Engineer: This site on bacterial methylenetetrahydrofolate reductase poses a mixed chemical problem: a strand whose backbone needs hydrogen-bond partners lies beside a helix bearing both greasy and charged side chains.

The target sequence is: AAGMSYFITQPVYSKEKIKEVYEATKHLDIPLFIGIMPIASYNNSLFLHNEVPGIKMSEDVLNQFKAVKDDKEKTKELSLRLSKELIDTVHEYFNGLYLITPFQRIDYSLELAAYSKAITQNKEAIS

The starting minibinder, 65 residues long, is: SDEDEREVEAFIAAYERQGASREDVERLLRLALENPHLMVAPPPRVDPLSGLSEGARRYLRELLQ

Predicted starting complex, target first:
Amino acid sequence: AAGMSYFITQPVYSKEKIKEVYEATKHLDIPLFIGIMPIASYNNSLFLHNEVPGIKMSEDVLNQFKAVKDDKEKTKELSLRLSKELIDTVHEYFNGLYLITPFQRIDYSLELAAYSKAITQNKEAIS
Amino acid sequence: SDEDEREVEAFIAAYERQGASREDVERLLRLALENPHLMVAPPPRVDPLSGLSEGARRYLRELLQ
């Protein structure tokens, strides 16, 4: 509706970051949509960690992607699993998720969008 | 409205330029419409390496594939 405001965050890559954003913003009465962009490869994780201001990967995340860097199917499986874990936390603390498709990987977003819908519908059924 | 239709078509076209099928984009949009908690970004207007030279971007695209 006219006059409605909201915020969209930069992509987050840890539960700790999601909680930090929640603590910093919970006093605001404005909807936040938390950015999630799946990591597409080990090289992608290194680029995000080293080159994108405000984004850091844990050593554990980097090592997991390194371990599967030569296996595209396992890389996708890892990416989606980590993203789903983050989405769980986003829906725990916020009412908004902003889903960003990795370059040329709409299939990732299709799966994650379906996952988000399943969680939010289940949440509404319980409450 | 005509403006809403143009916006949706532009969103789909942006994904199609990056290789997605129209069917997949429509499915993504449908999932977003069915979930008030979800907002789906248009694809990045450029890849995340847009600040690099053309040669560096080509190298990285090859490396990342």
């Amino acid at each position: 509706a006219a006059g409605m405001s909201y915020f969209i965050t930069q992509p987050v890559y840890s539960k700790e970051k999601i909680k930090e954003v929640y603590e910093a913003t919970k006093h605001l009465d404005i909807p936040l949509f938390i950015g999630i962009m799946p990591i597409a490869s080990y090289n992608n994780s290194l680029f995000l960690h080293n080159e994108v201001p405000g984004i850091k990967m844990s050593e554990d995340v980097l090592n997991q992607f390194k371990a599967v860097k030569d296996d595209k199917e396992k890389t996708k499986e890892l990416s989606l699993r980590l993203s789903k874990e983050l989405i769980d936390t986003v829906h725990e603390y916020f009412n908004g998720l902003y889903l960003i498709t990795p370059f040329q990987r709409i299939d990732y977003s299709l799966e994650l969008a379906a996952y988000s819908k399943a969680i939010t519908q289940n949440k509404e059924a319980i409450s | 409205s005509d403006e809403d239709e143009r916006e949706v078509e532009a969103f789909i076209a942006a994904y199609e330029r990056q290789g997605a099928s129209r069917e997949d984009v429509e499915r993504l949009l449908r999932l977003a419409l069915e979930n008030p908690h979800l907002m789906v970004a248009p694809p990045p207007r450029v890849d995340p390496l847009s600040g690099l030279s053309e040669g560096a971007r080509r190298y990285l695209r090859e490396l990342l594939q």

How do they meet?

Analyst: The binder's strand, around Leu38 to Ala41, pairs with target Leu97 and Leu99, while its first two helices cover the target helix from Ile106 to Lys117. Every structure and every effect on binding here is a computed prediction, with nothing measured.

Engineer: What does A41Y do?

Analyst: It scores below the starting design and is dropped. On the binder's strand, Ala41 rests against target Tyr98 and Ile100 and pairs its backbone with Leu99. Tyrosine keeps those partners and finds no new ones, so the ring probably adds bulk that this spot cannot use.

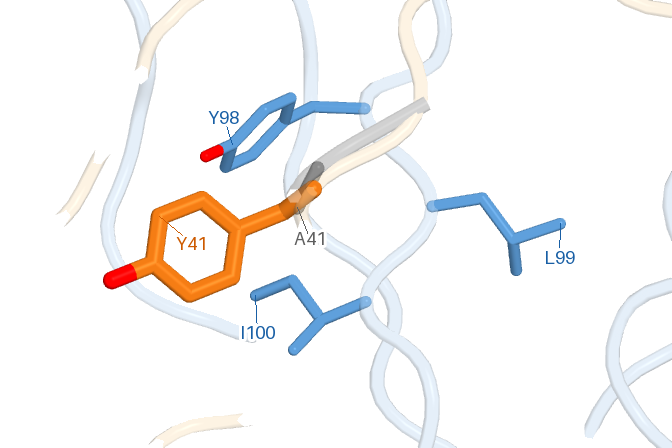
A41Y, with the old side chain in gray, the new one in orange, and target Tyr98, Leu99 and Ile100 in blue. Here and below, any dashes link polar atoms that lie close in one sampled model; some don't hold up in repeat predictions, and the text doesn't count them.

Engineer: How about P43G?

Analyst: The predicted effect is positive, and this candidate becomes the parent sequence, the basis for further changes. Pro43, in the loop after the binder's strand, has no lasting contact, and glycine only grazes target Tyr98, Ile100 and Thr101. However, binder Pro44 now meets target Met37 and Ile100, and binder Pro48 meets Tyr98. A freer backbone plausibly lets the loop settle, although binder Tyr15 loses target Thr101 and binder Asn35 loses its hydrogen bond to target Ser116.

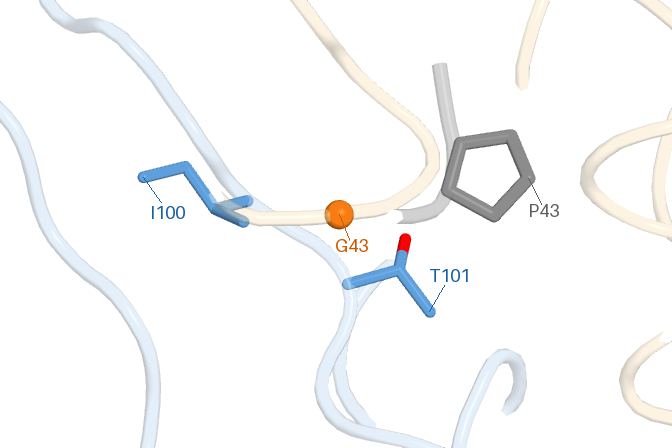
P43G beside target Ile100 and Thr101.

Engineer: And Q18N/R45E?

Analyst: The pair scores above the parent sequence, and both changes are kept. In the binder's first helix, Asn18 lies against target Phe103 as glutamine does, and adds a backbone-to-backbone hydrogen bond with Gln104. Loop position 45 has no stable partner before or after. The new bond may explain the gain, but the charge reversal could contribute too.

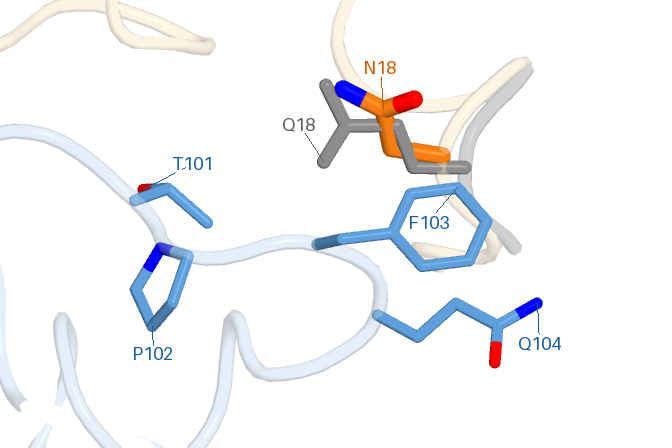
Q18N with target Thr101, Pro102, Phe103 and Gln104.

Engineer: What happens with E34D/V40E?

Analyst: It is computed to be strongly unfavorable. In the parent sequence, Glu34 on the second helix forms a salt bridge with target Lys117, and Val40 on the strand brushes target Leu99. The candidate cannot be placed reliably, so its contacts are unknown. Aspartate has less reach, and glutamate suits a strand less well than valine; either could matter.

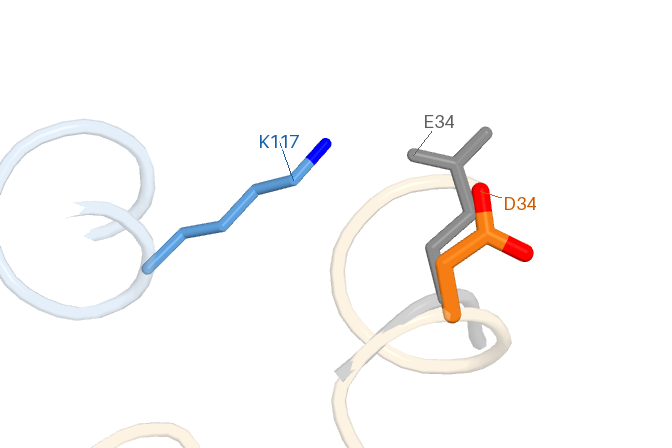
E34D near target Lys117, with the candidate overlaid on the parent sequence's pose.

Engineer: What about D47E?

Analyst: The predicted effect is neutral, so the parent sequence stays. Neither acid holds a contact with the target from this binder loop, and the extra methylene leaves the charge unchanged.

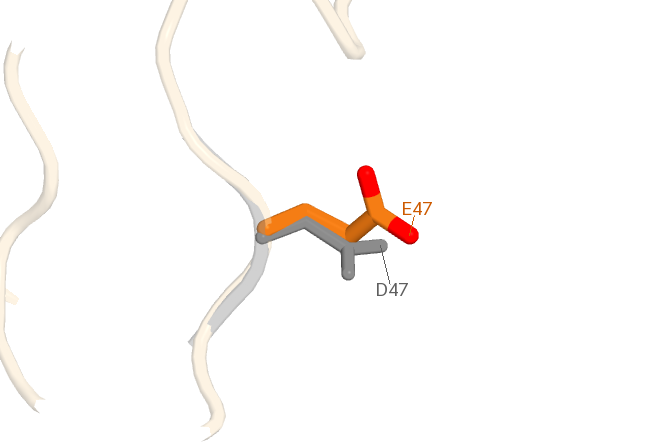
D47E, with no target residue near enough to draw.

Engineer: How does D24E/A41T fare?

Analyst: It scores below the parent sequence. On the binder's second helix, Glu24 retains aspartate's contacts with target Ile106 and Leu110. Binder Thr41 keeps the strand pairing and the contact with target Tyr98, adding Ile100 and another hydrogen bond to Thr101. Meanwhile, binder Val25 loses target Ile106 and binder Pro44 loses target Met37. Local gains seem to cost packing elsewhere, though neither change can be blamed alone.

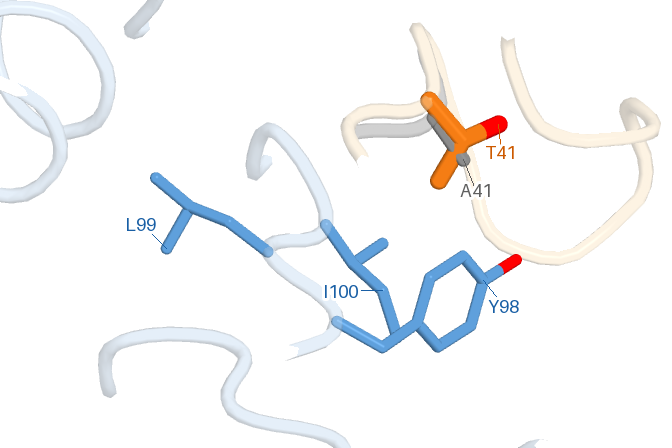
A41T against target Tyr98, Leu99 and Ile100.

Engineer: And L49E?

Analyst: The predicted effect is negative. Neither leucine nor glutamate at this binder loop position engages the target consistently. Yet neighboring Pro48 comes off target Tyr98, and binder Ser50 loses a hydrogen bond to target Tyr6, even as binder Asn35 regains target Ser116. Replacing a greasy side chain with a charge may alter how the loop lies.

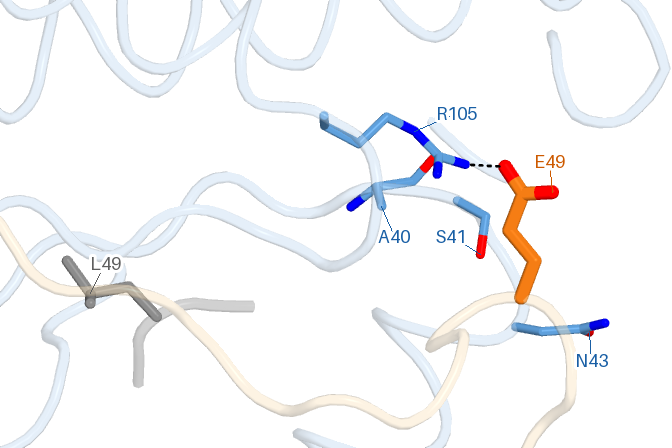
L49E near target Ala40, Ser41, Asn43 and Arg105, with the old binder overlaid on the new pose.

Engineer: What comes of L28M?

Analyst: It scores far below the parent sequence. Leu28, on the binder's second helix, sits against target Ile106, Ser109 and Leu110, and methionine touches the same residues. Farther away, binder Pro44 loses target Met37 and binder Ser50 loses its bond to target Tyr6. The local contacts do not explain so large a drop; perhaps branched leucine seats the helix better than a longer, flexible chain.

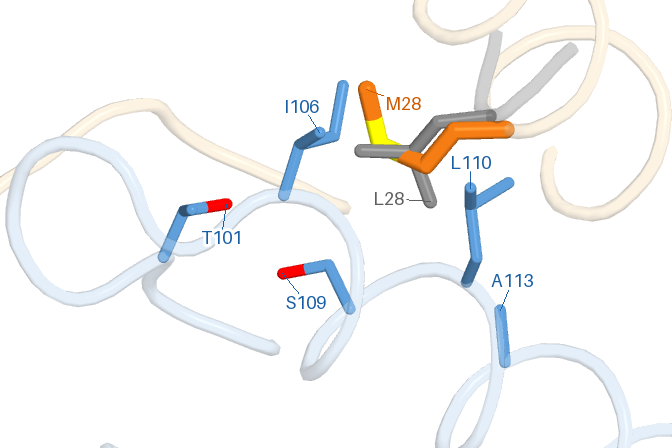
L28M among target Thr101, Ile106, Ser109, Leu110 and Ala113.

Engineer: What does V25F/P36G give?

Analyst: A strongly negative predicted effect. Val25 on the binder's second helix contacts target Ile106, while Pro36, in the loop before the binder's strand, skims target Phe33. No dependable arrangement emerges for the candidate. The ring might crowd the helix interface, or glycine might loosen the approach to the strand.

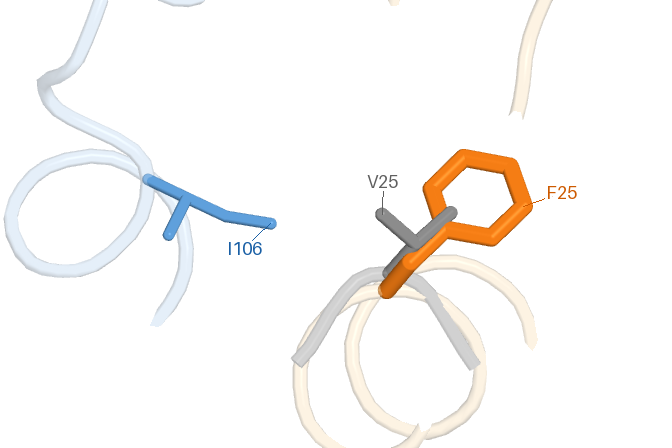
V25F beside target Ile106.

Engineer: How about Y15E/D24H?

Analyst: That pair is computed to be highly unfavorable. Both binder helix positions still touch target Ile106, His24 retains target Leu110, and Glu15 gains a hydrogen bond to target Thr101. But the binder shifts: its Asn18, Pro48 and Ser50 lose their links to target Gln104, Tyr98 and Tyr6, respectively, while its Asn35 picks up target Lys117. An acid beside nonpolar Ile106 may be costly, though histidine's share is unresolved.

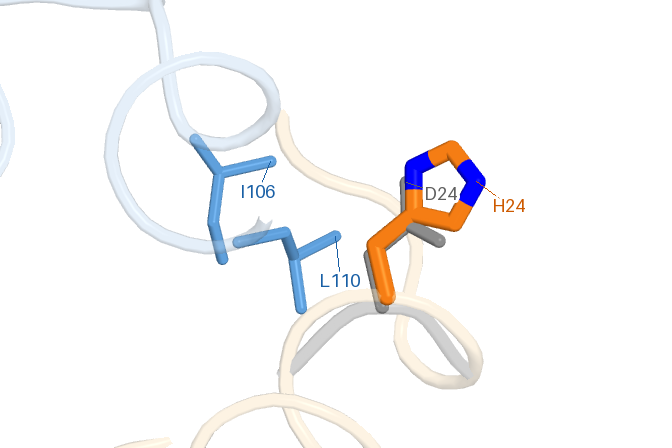
D24H with target Ile106 and Leu110.

Engineer: And N18S?

Analyst: It scores about level with the parent sequence, which keeps Asn18. Serine preserves the contact with target Phe103 and the backbone pairing with Gln104, and adds a side-chain hydrogen bond to Gln104's backbone. That bond brings no evident benefit, possibly because it merely replaces one with water.

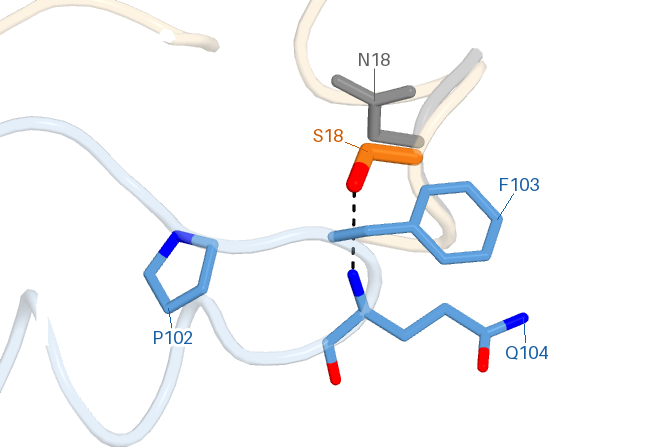
N18S beside target Pro102, Phe103 and Gln104.

Engineer: What does M39L do?

Analyst: The predicted effect is large and negative. Met39, in the binder's strand, lies against target Phe33 and Tyr98 while its backbone bonds to Leu97 and Leu99. With leucine, the binder's placement becomes uncertain. Both side chains are hydrophobic, which suggests that shape matters: slender methionine may fit against those rings where a branched chain cannot.

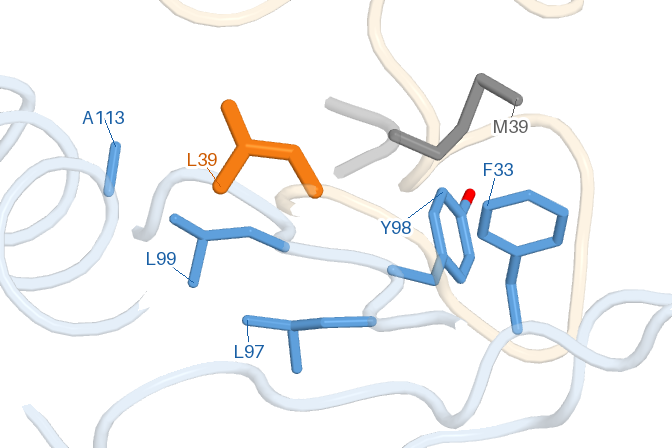
M39L overlaid on the parent sequence's pose, with target Phe33, Leu97, Tyr98, Leu99 and Ala113.

Engineer: How does N18M/L38Y compare?

Analyst: It scores far below the parent sequence. Binder Met18 keeps asparagine's contacts and adds target Pro102. On the binder's strand, Tyr38 retains leucine's partners, target Leu97, Leu99 and Ala113, and reaches Ser116. However, binder Leu31 and His37 no longer nestle against target Ala113 and Asn95, respectively. The larger, more polar ring may push its neighbors away, but its effect is not isolated.

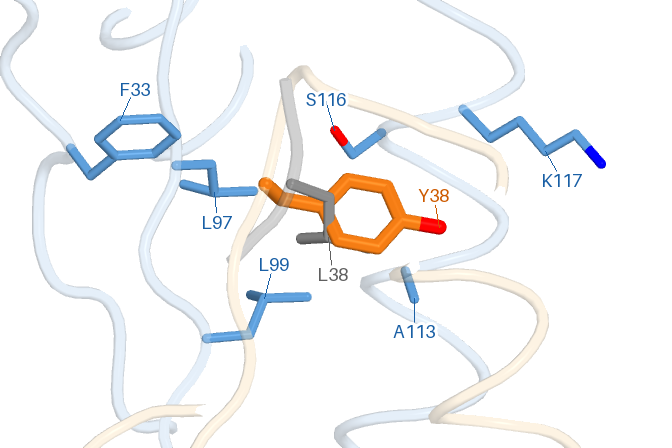
L38Y among target Phe33, Leu97, Leu99, Ala113, Ser116 and Lys117.

Engineer: What about D24W/L28V?

Analyst: It is computed to be very unfavorable. Binder Asp24 and Leu28 both cover target Ile106 and Leu110, and the candidate has no trustworthy bound structure for comparison. Tryptophan could overfill one part of this helix face, while valine could leave a gap in another.

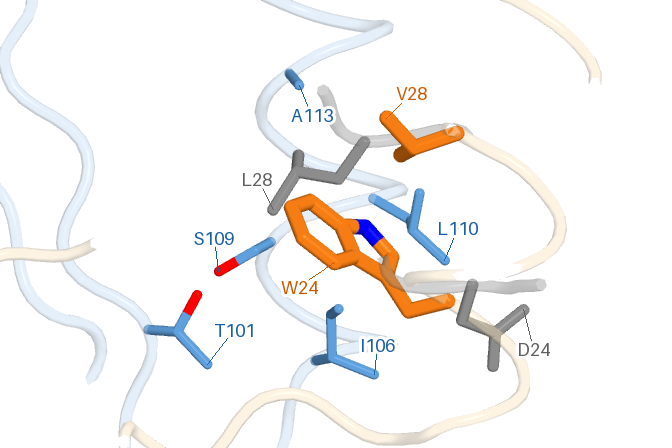
D24W/L28V overlaid on the parent sequence's pose, with target Thr101, Ile106, Ser109, Leu110 and Ala113.

Engineer: And N35D/D47E?

Analyst: This candidate scores above the parent sequence and replaces it. In the loop before the binder's strand, Asn35 hydrogen-bonds to target Thr120; aspartate gives that up and lightly touches Lys117. Binder Glu47 still has no regular partner, and binder Leu31 eases off target Ala113. Since D47E alone is neutral, N35D is the likelier contributor, perhaps through attraction to the lysine's positive charge, though no new salt bridge appears.

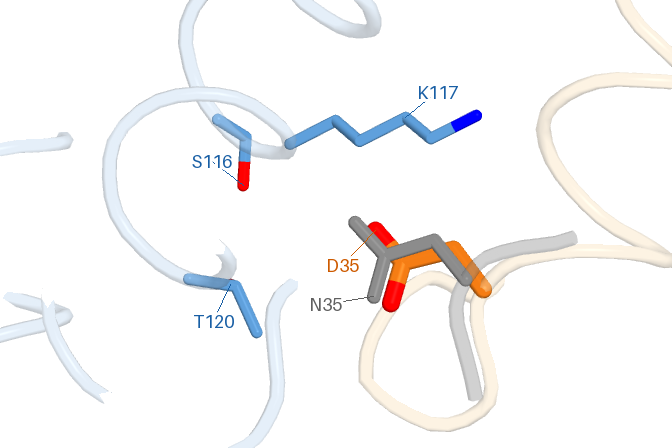
N35D near target Ser116, Lys117 and Thr120.

Engineer: What happens with G19Y/E34F?

Analyst: The predicted effect is strongly negative. Tyr19, in the loop between the binder's first two helices, gains a contact with target Gln104 that glycine lacks, but binder Asn18 loses its backbone bond to that residue. Binder Phe34 forfeits the salt bridge to target Lys117 and finds no substitute. Losing either the flexible turn or the charge could be responsible.

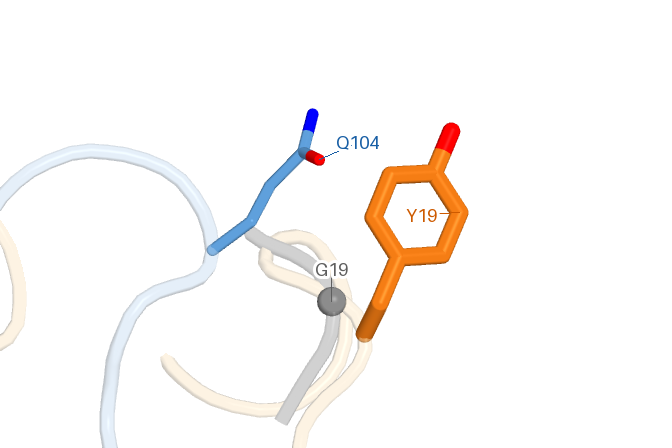
G19Y beside target Gln104.

Engineer: How about L31A/E34H?

Analyst: It scores roughly even with the parent sequence and is not adopted. On the binder's second helix, Leu31 by now only brushes target Leu110, Ala113, Ala114 and Lys117, and alanine loses those touches. Binder His34 trades the salt bridge for a glancing contact with Lys117, while binder Pro48 gains target Ile8. The leucine and the bridge appear dispensable here, although the new contact may compensate.

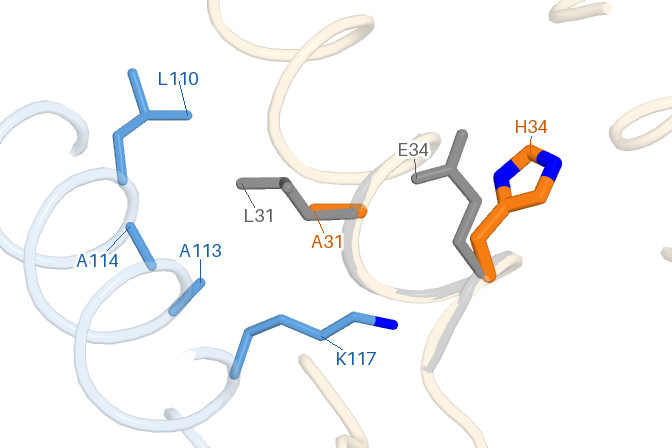
L31A/E34H with target Leu110, Ala113, Ala114 and Lys117.

Engineer: Which design comes out best overall?

Analyst: The one carrying Q18N/N35D/P43G/R45E/D47E. It scores far above the start, and its interface is predicted with confidence.

Its sequence is: SDEDEREVEAFIAAYERNGASREDVERLLRLALEDPHLMVAPGPEVEPLSGLSEGARRYLRELLQ

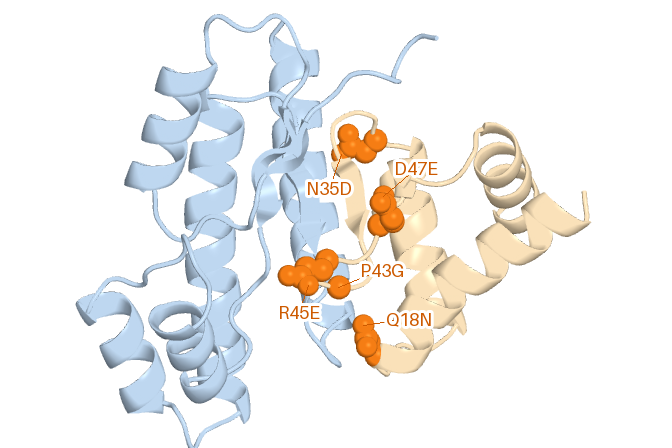
The whole final complex, with the target pale blue, the binder pale orange, and side chains that differ from the start as orange spheres.

Engineer: So what does this target want from a binder?

Analyst: The predictions favor a strand whose backbone pairs with target Leu97, Leu99 and Thr101, through binder His37, Met39 and Ala41. They prefer flexible methionine at binder position 39, against target Phe33 and Tyr98, and a small residue at 41. Leucine at 38 covers target Leu97, Leu99 and Ala113. On the helical side, they favor binder Leu28 against target Ile106, Ser109 and Leu110, with binder Tyr15, Ala20, Asp24, Val25 and Arg27 completing that patch.

Around this core, they favor glycine at binder position 43, with Pro44, Pro48 and Ser50 lying on the target. Asparagine or serine at 18 accommodates the backbone bond to target Gln104, and an acid at 35 near target Lys117 probably helps.

They argue against treating leucine and methionine as interchangeable at binder positions 28 and 39, against tyrosine at 41, and against glutamate at 49, even though that position has no steady target partner. Large aromatics at 19, 24, 25, 34 and 38 also look risky, though that evidence comes only from paired changes. Overall, the predictions favor side chains that preserve the fit of the whole interface over those that add a local contact at its expense.